The surface covered by the binder lay at the N-terminal end of a tRNA-specific adenosine deaminase from Pseudomonadota. It consisted of a helix bearing both nonpolar and polar side chains, together with the loops beside it.

Target sequence: MGINDAFWMAQAYEFALKAKEQGEVPVGAVLVADDNVTLLGQGWNQVIQTNDPCAHAELIAIRAAATRLHNYRLLNTTLYVTLEPCSMCAGALIHARIARLVFATRDFKAGAAGSVYNLLQGYPLNHQVQIDEGIMQQPCATLLADFFKNRR

The starting design was a helical minibinder of 91 residues: DKDEREIEKLIKKMREAYEKLKKATTKKEKREAAEEFIKYFKKLERFLKRKGRKLTQSQEDEIAMMAAAVIQLNFEDLQIELLATIQEIAN

Predicted starting complex, target first:
């Protein structure tokens, strides 16, 4: 992983800060085309403000990209997200046919890209997702830890 | 090593511009700080190419965080310059 992945994860982190400003769990996501310069979609956690248990950063970014491209298949794209996806979002990544997932920090309670289980690899799927992890892990983990400490 | 010292000197200049950006209160001040950041980032890119040097992961991460903040200012012409510089370093 190089400066392109670092830059796009930093963009996802900026969207996580927007979620924090809104009193939401601070998770941010961006979906990037294979040219490494085109932002196709972005999102941040909005479950509380929208009363929508599915309004996760990943789904918001995927829906924005699908609308922009007029296509629910998001081939050859990379999703950057500050926290390991849950099972709901992992399923959405498969349905969207994204090529690559990059996440910053693991979710040891709900992570479905390797922590609790791996829904993106390792069982018979008609689509496989490349997984990379750890870029900007510490800043993203700290953001989440501070949020939960200060909210309880 | 003198090449590594020059790399760190350029990153320090970028960091100084980023700190000005964080303190800026007007659109003009923010644009001036962003232009200064990009100026030194382009100097860094040219130096790396000329010397055949690469950034460390720590250096890439710090630069990426600052660049992401500059992008969020939404100066379209500066966004184009910044993304082009990132691509040159990545190549």
């Amino acid at each position: 992983m190089g400066i392109n992945d670092a830059f796009w994860m930093a963009q996802a982190y900026e969207f996580a800060l927007k979620a924090k400003e809104q009193g939401e769990v601070p998770v941010g996501a961006v979906l990037v085309a294979d040219d490494n310069v085109t932002l196709l979609g972005q999102g941040w956690n909005q479950v509380i403000q929208t009363n929508d248990p599915c309004a996760h950063a990943e789904l918001i970014a995927i829906r924005a990209a699908a609308t922009r491209l007029h296509n629910y298949r998001l081939l050859n794209t990379t999703l950057y997200v500050t926290l390991e996806p849950c099972s709901m979002c992992a399923g959405a990544l498969i349905h969207a046919r994204i090529a690559r997932l990059v996440f910053a920090t693991r979710d040891f309670k709900a992570g479905a890209a390797g922590s609790v289980y791996n829904l993106l690899q390792g069982y018979p799927l008609n689509h496989q997702v490349q997984i990379d992890e750890g870029i900007m892990q510490q800043p993203c983990a700290t953001l989440l830890a501070d949020f939960f400490k200060n909210r309880r | 090593d003198k090449d590594e010292r020059e790399i760190e000197k350029l990153i320090k200049k970028m960091r100084e511009a980023y700190e000005k950006l964080k303190k800026a209160t007007t659109k003009k001040e923010k644009r001036e700080a962003a232009e200064e950041f990009i100026k030194y980032f382009k100097k860094l890119e040219r130096f790396l190419k000329r010397k055949g040097r690469k950034l460390t992961q720590s250096q890439e991460d710090e630069i990426a965080m600052m660049a992401a903040a500059v992008i969020q200012l939404n100066f379209e012409d500066l966004q184009i310059e910044l993304l082009a510089t990132i691509q040159e370093i990545a190549n």

The binder's third helix ran along the target helix from I3 to E14, while its fourth helix met the target's I3, N4, F7 and V37. Nothing here was measured; every structure and outcome is a computed prediction. Each mutant was built on the running best, initially the starting design, and compared with it.

The first mutant carried E60S in binder helix 3, where the glutamate had rested against the target's G2 and I3. The swap was expected to leave affinity about the same and was not kept. Serine retained only the contact with I3, which suggested that the long acidic side chain was dispensable.

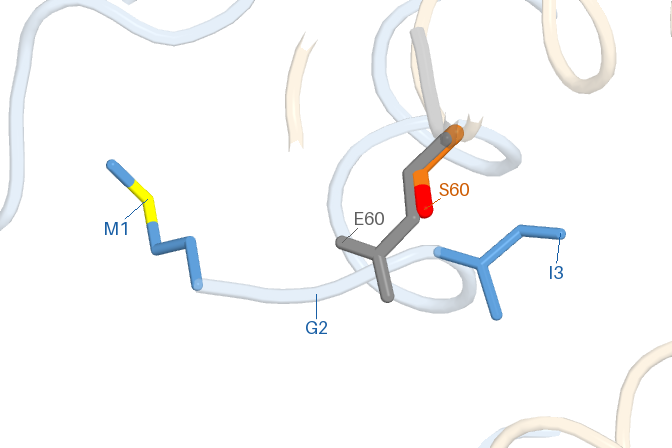
E60S beside target residues M1, G2 and I3, with the old side chain in gray, the new in orange and the target in blue. Only one of the repeated predictions is pictured each time, with dashes for its possible hydrogen bonds; the discussion ignores those that don't recur across predictions.

M65Y replaced a helix 3 methionine that lay among the target's A10, Y13 and M136. A large reduction in affinity was expected. Tyrosine touched only Y13, and the binder's A68 lost its backbone hydrogen bond to the target's Q11. A rigid ring probably could not follow this surface as the flexible methionine had.

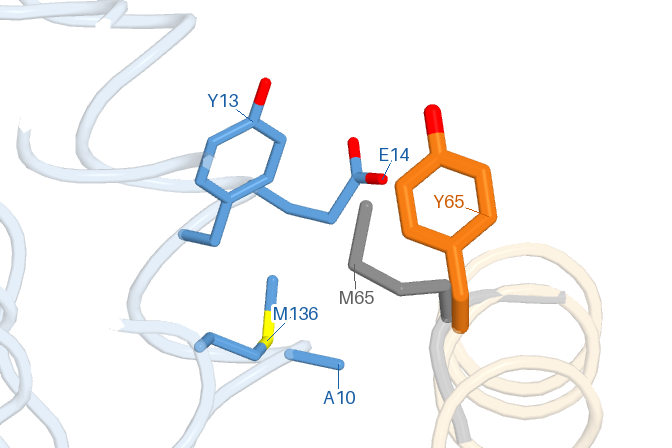
M65Y with target residues A10, Y13, E14 and M136.

Next, E60K reversed the charge beside the target's G2 and I3, while L83F enlarged a helix 4 leucine lying against the target's F7. Together they were expected to reduce affinity greatly. The binder could no longer be placed reliably, so there were no trustworthy contacts to show which swap was responsible.

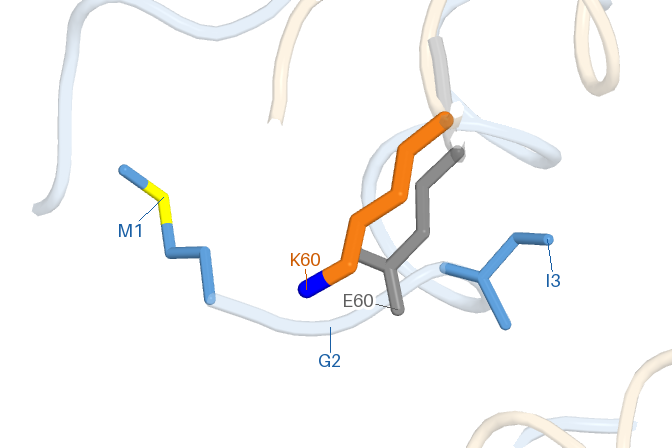
E60K near the target's M1, G2 and I3.

F41R changed a helix 2 residue that grazed the target's I3, and D61V a helix 3 residue that brushed the target's A6 and I135. Affinity was expected to fall sharply, and no dependable binding mode emerged. Putting a charge in place of an aromatic ring may have disturbed the binder's own packing, but neither swap was tested alone.

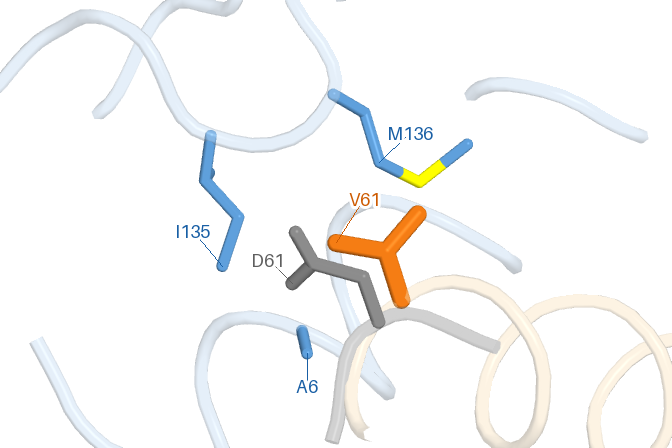
D61V with target residues A6, I135 and M136.

A90I enlarged an alanine near the end of helix 4 that only just reached the target's I3 and N4. This single swap was expected to reduce affinity greatly. The modelled complex became uncertain, leaving no contacts to explain the result; perhaps a branched side chain had too little room there.

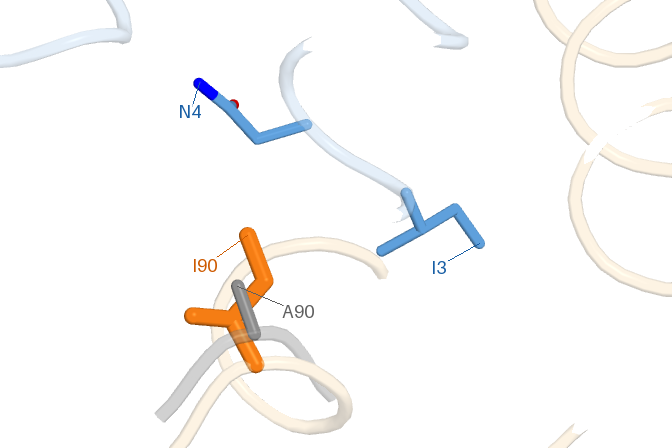
A90I beside the target's I3 and N4.

The next mutant paired D61M, at the fringe of the target's A6 and I135, with A68H, at a helix 3 alanine that sat against the target's A10 and Q11. The pair was expected to reduce affinity substantially. Yet methionine reached the target's M136, and histidine made hydrogen bonds to the target's Q11 and E14. Meanwhile, the binder's I71 and Q72 lost their hold on that same Q11, and its M65 left the target's Y13. The new contacts apparently did not make up for those displaced.

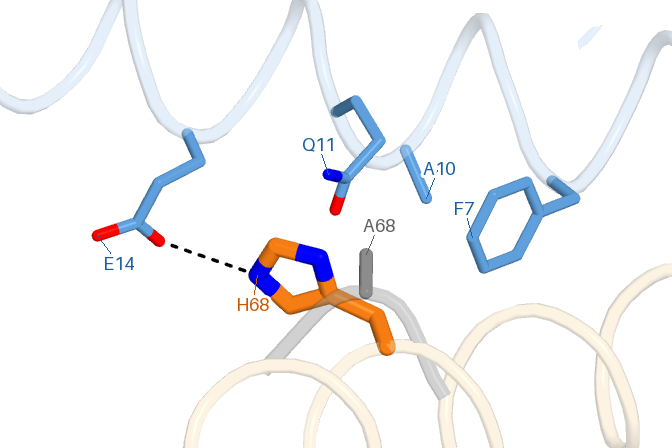
A68H among target residues F7, A10, Q11 and E14.

A64E altered a helix 3 alanine nestled against the target's A6 and F7, and came with A90V, at the edge of the target's I3 and N4. A steep drop in affinity was expected, and the binder found no convincing position. Burying a carboxylate against nonpolar groups is generally costly, although valine may also have contributed, given the result with isoleucine at binder position 90.

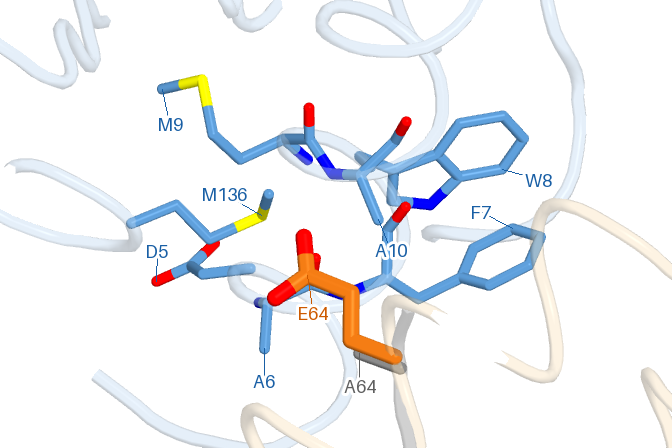
A64E laid onto the earlier design's pose, with target residues including A6, F7, A10 and M136.

L55I changed a binder loop residue that skimmed the target's I3, and I89N changed a helix 4 residue pressed against that same side chain. This mutant was expected to reduce affinity greatly. Its placement was unreliable. Asparagine may have removed useful nonpolar cover, but the pairing left the cause open.

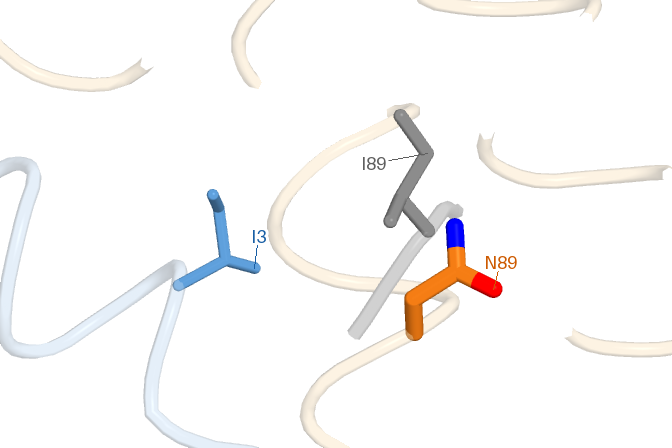
I89N next to the target's I3.

E60D and D61E exchanged two neighboring acids in helix 3. The first had rested on the target's G2 and I3, and the second had scarcely reached its A6 and I135. The exchange was expected to enhance affinity, and this mutant became the running best. The binder's D60 kept both contacts and added a hydrogen bond to the backbone of the target's I3. Its E61 lay against the target's I135 and M136, hydrogen bonding to the latter's backbone. Binder residues Q57, I63 and I86 also gained contacts, though A68 lost touch with the target's Q11. With net charge unchanged, the benefit probably came from side-chain lengths that better matched the target's backbone, but neither swap could be credited separately.

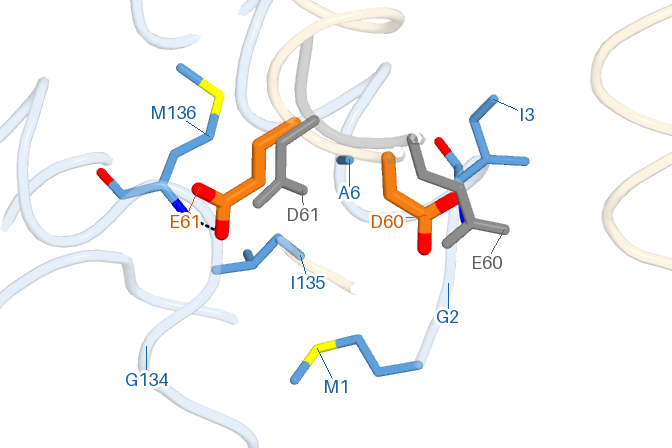
E60D and D61E with target residues including G2, I3, I135 and M136.

On this new background, I86F replaced a helix 4 isoleucine touching the target's I3, N4 and F7. Little change in affinity was expected, and the swap was set aside. The ring kept I3 and F7 but not N4, and gains and losses elsewhere seemed to cancel.

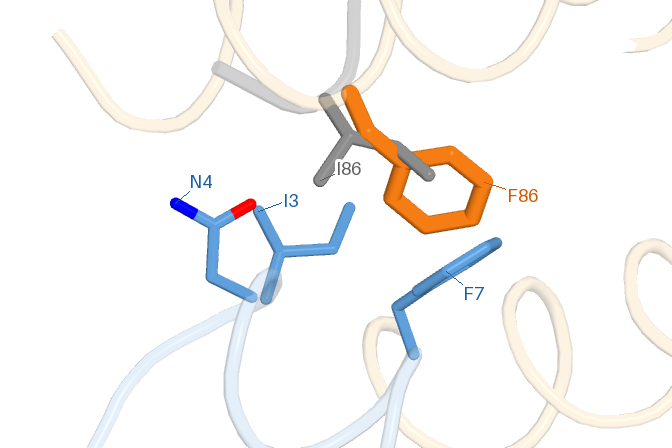
I86F with target residues I3, N4 and F7.

I71L moved the branch point of a helix 3 side chain that leaned on the target's F7. Affinity was expected to hold steady, so isoleucine stayed. Leucine made the same contact, and the binder's A68 regained its backbone hydrogen bond to the target's Q11. Either aliphatic shape appeared to serve.

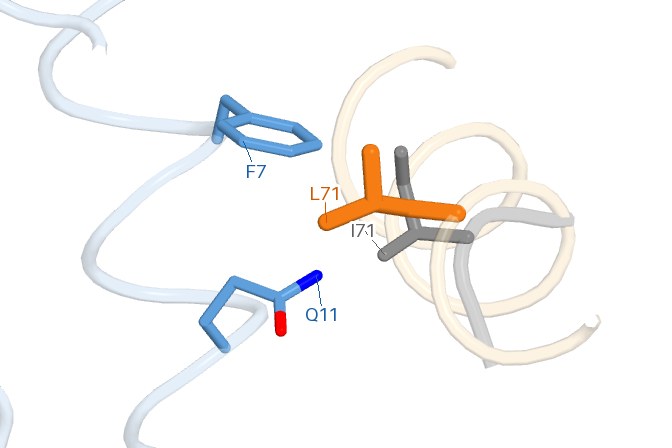
I71L beside the target's F7 and Q11.

L55I then returned alone, at the loop position that lightly touched the target's I3. It was expected to reduce affinity greatly. The binder shifted, bringing its I55, F41 and D60 against the target's M1. D60 traded its hydrogen bond to the target's I3 backbone for one to N4, and the binder's Q57 left the target's I135. Branching closer to the backbone may have reshaped the loop, showing how a conservative swap can have distant effects.

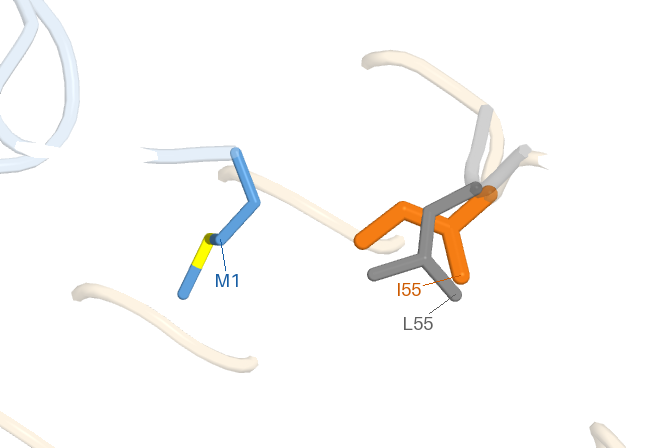
L55I by the target's M1, with the old binder laid onto the new pose.

A64L and A68H enlarged two helix 3 alanines, the first facing the target's A6 and F7 and the second its A10. Expected affinity was much reduced, with no reliable arrangement of the complex. Bulk probably held the helices apart. That reading fitted the earlier mutants at these positions, though none isolated either enlargement.

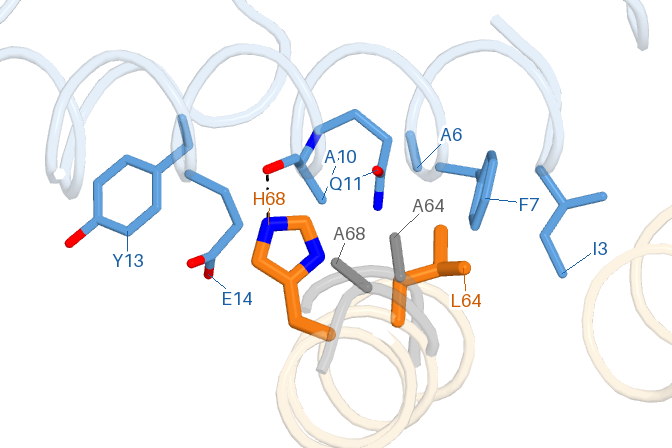
A64L and A68H with target residues including A6, F7, A10 and Q11.

A64G removed the methyl group that sat against the target's A6 and F7. This swap was expected to enhance affinity, and it joined E60D and D61E in the running best. Glycine only grazed the target's I3, A6, F7 and A10. The binder's A68 regained contact with the target's Q11, while its D60 lost the hydrogen bond to the target's I3. Glycine usually costs a helix some stability, but here it may have let the two helices settle together more comfortably; the contacts alone did not establish this.

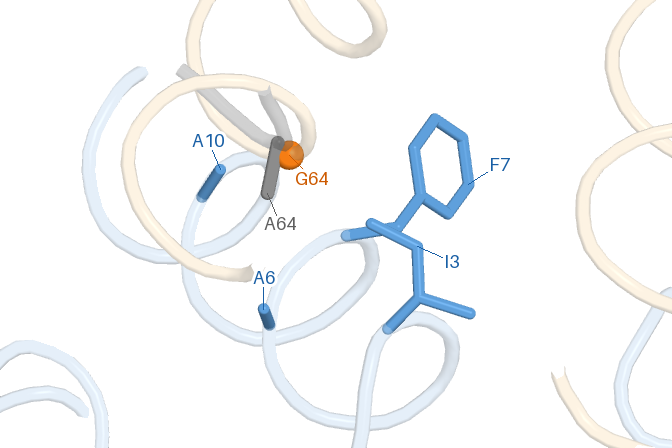
A64G facing target residues I3, A6, F7 and A10.

E61D shortened the acid that reached the target's I135 and M136, and L83P replaced the leucine against the target's F7. The two were expected to reduce affinity severely, and the binder's position became uncertain. Proline tends to disrupt helices, and aspartate may have fallen short of the target's loop, so either could have contributed.

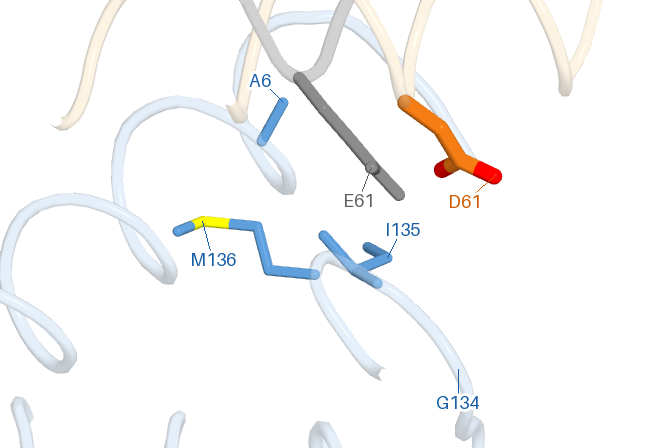
E61D with target residues A6, G134, I135 and M136.

The best design overall carried E60D, D61E and A64G. Its interface was predicted with confidence, and together the swaps were expected to enhance affinity greatly over the start.

Final sequence: DKDEREIEKLIKKMREAYEKLKKATTKKEKREAAEEFIKYFKKLERFLKRKGRKLTQSQDEEIGMMAAAVIQLNFEDLQIELLATIQEIAN

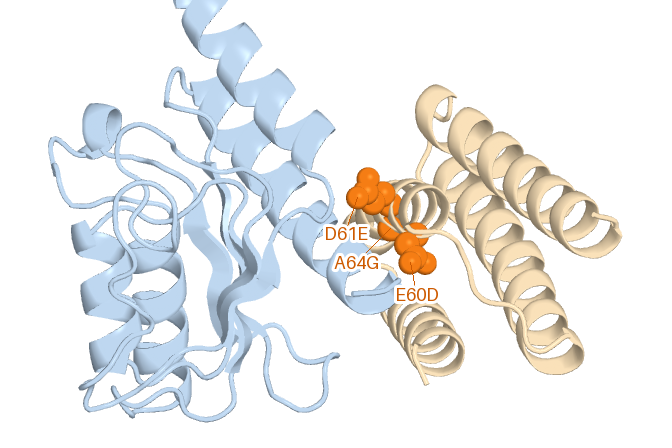
The final complex, with the target in pale blue, the binder in pale orange and the changes E60D, D61E and A64G as orange spheres.

The predictions favored a binder that surrounded the target's F7 with nonpolar side chains, here A67, I71, L83 and I86, and covered the target's I3 with I63, I86 and I89. Leucine at binder position 71 and phenylalanine at 86 were tolerated without gain. A flexible methionine at 65 suited the target's A10, Y13 and M136. Where the helices met, small residues were preferred, with glycine at binder position 64 and alanine at 68. At the edges, the favored design placed a short acid at 60 and a longer one at 61 that reached the backbone of the target's M136, while its Q87 hydrogen bonded to the target's N4 and the backbone of N36.

The predictions argued directly against tyrosine at binder position 65 and isoleucine at 55 or 90. From paired swaps only, they also cautioned against bulk or charge at 64, histidine at 68, lysine at 60, a polar residue at 89, and phenylalanine or proline at 83.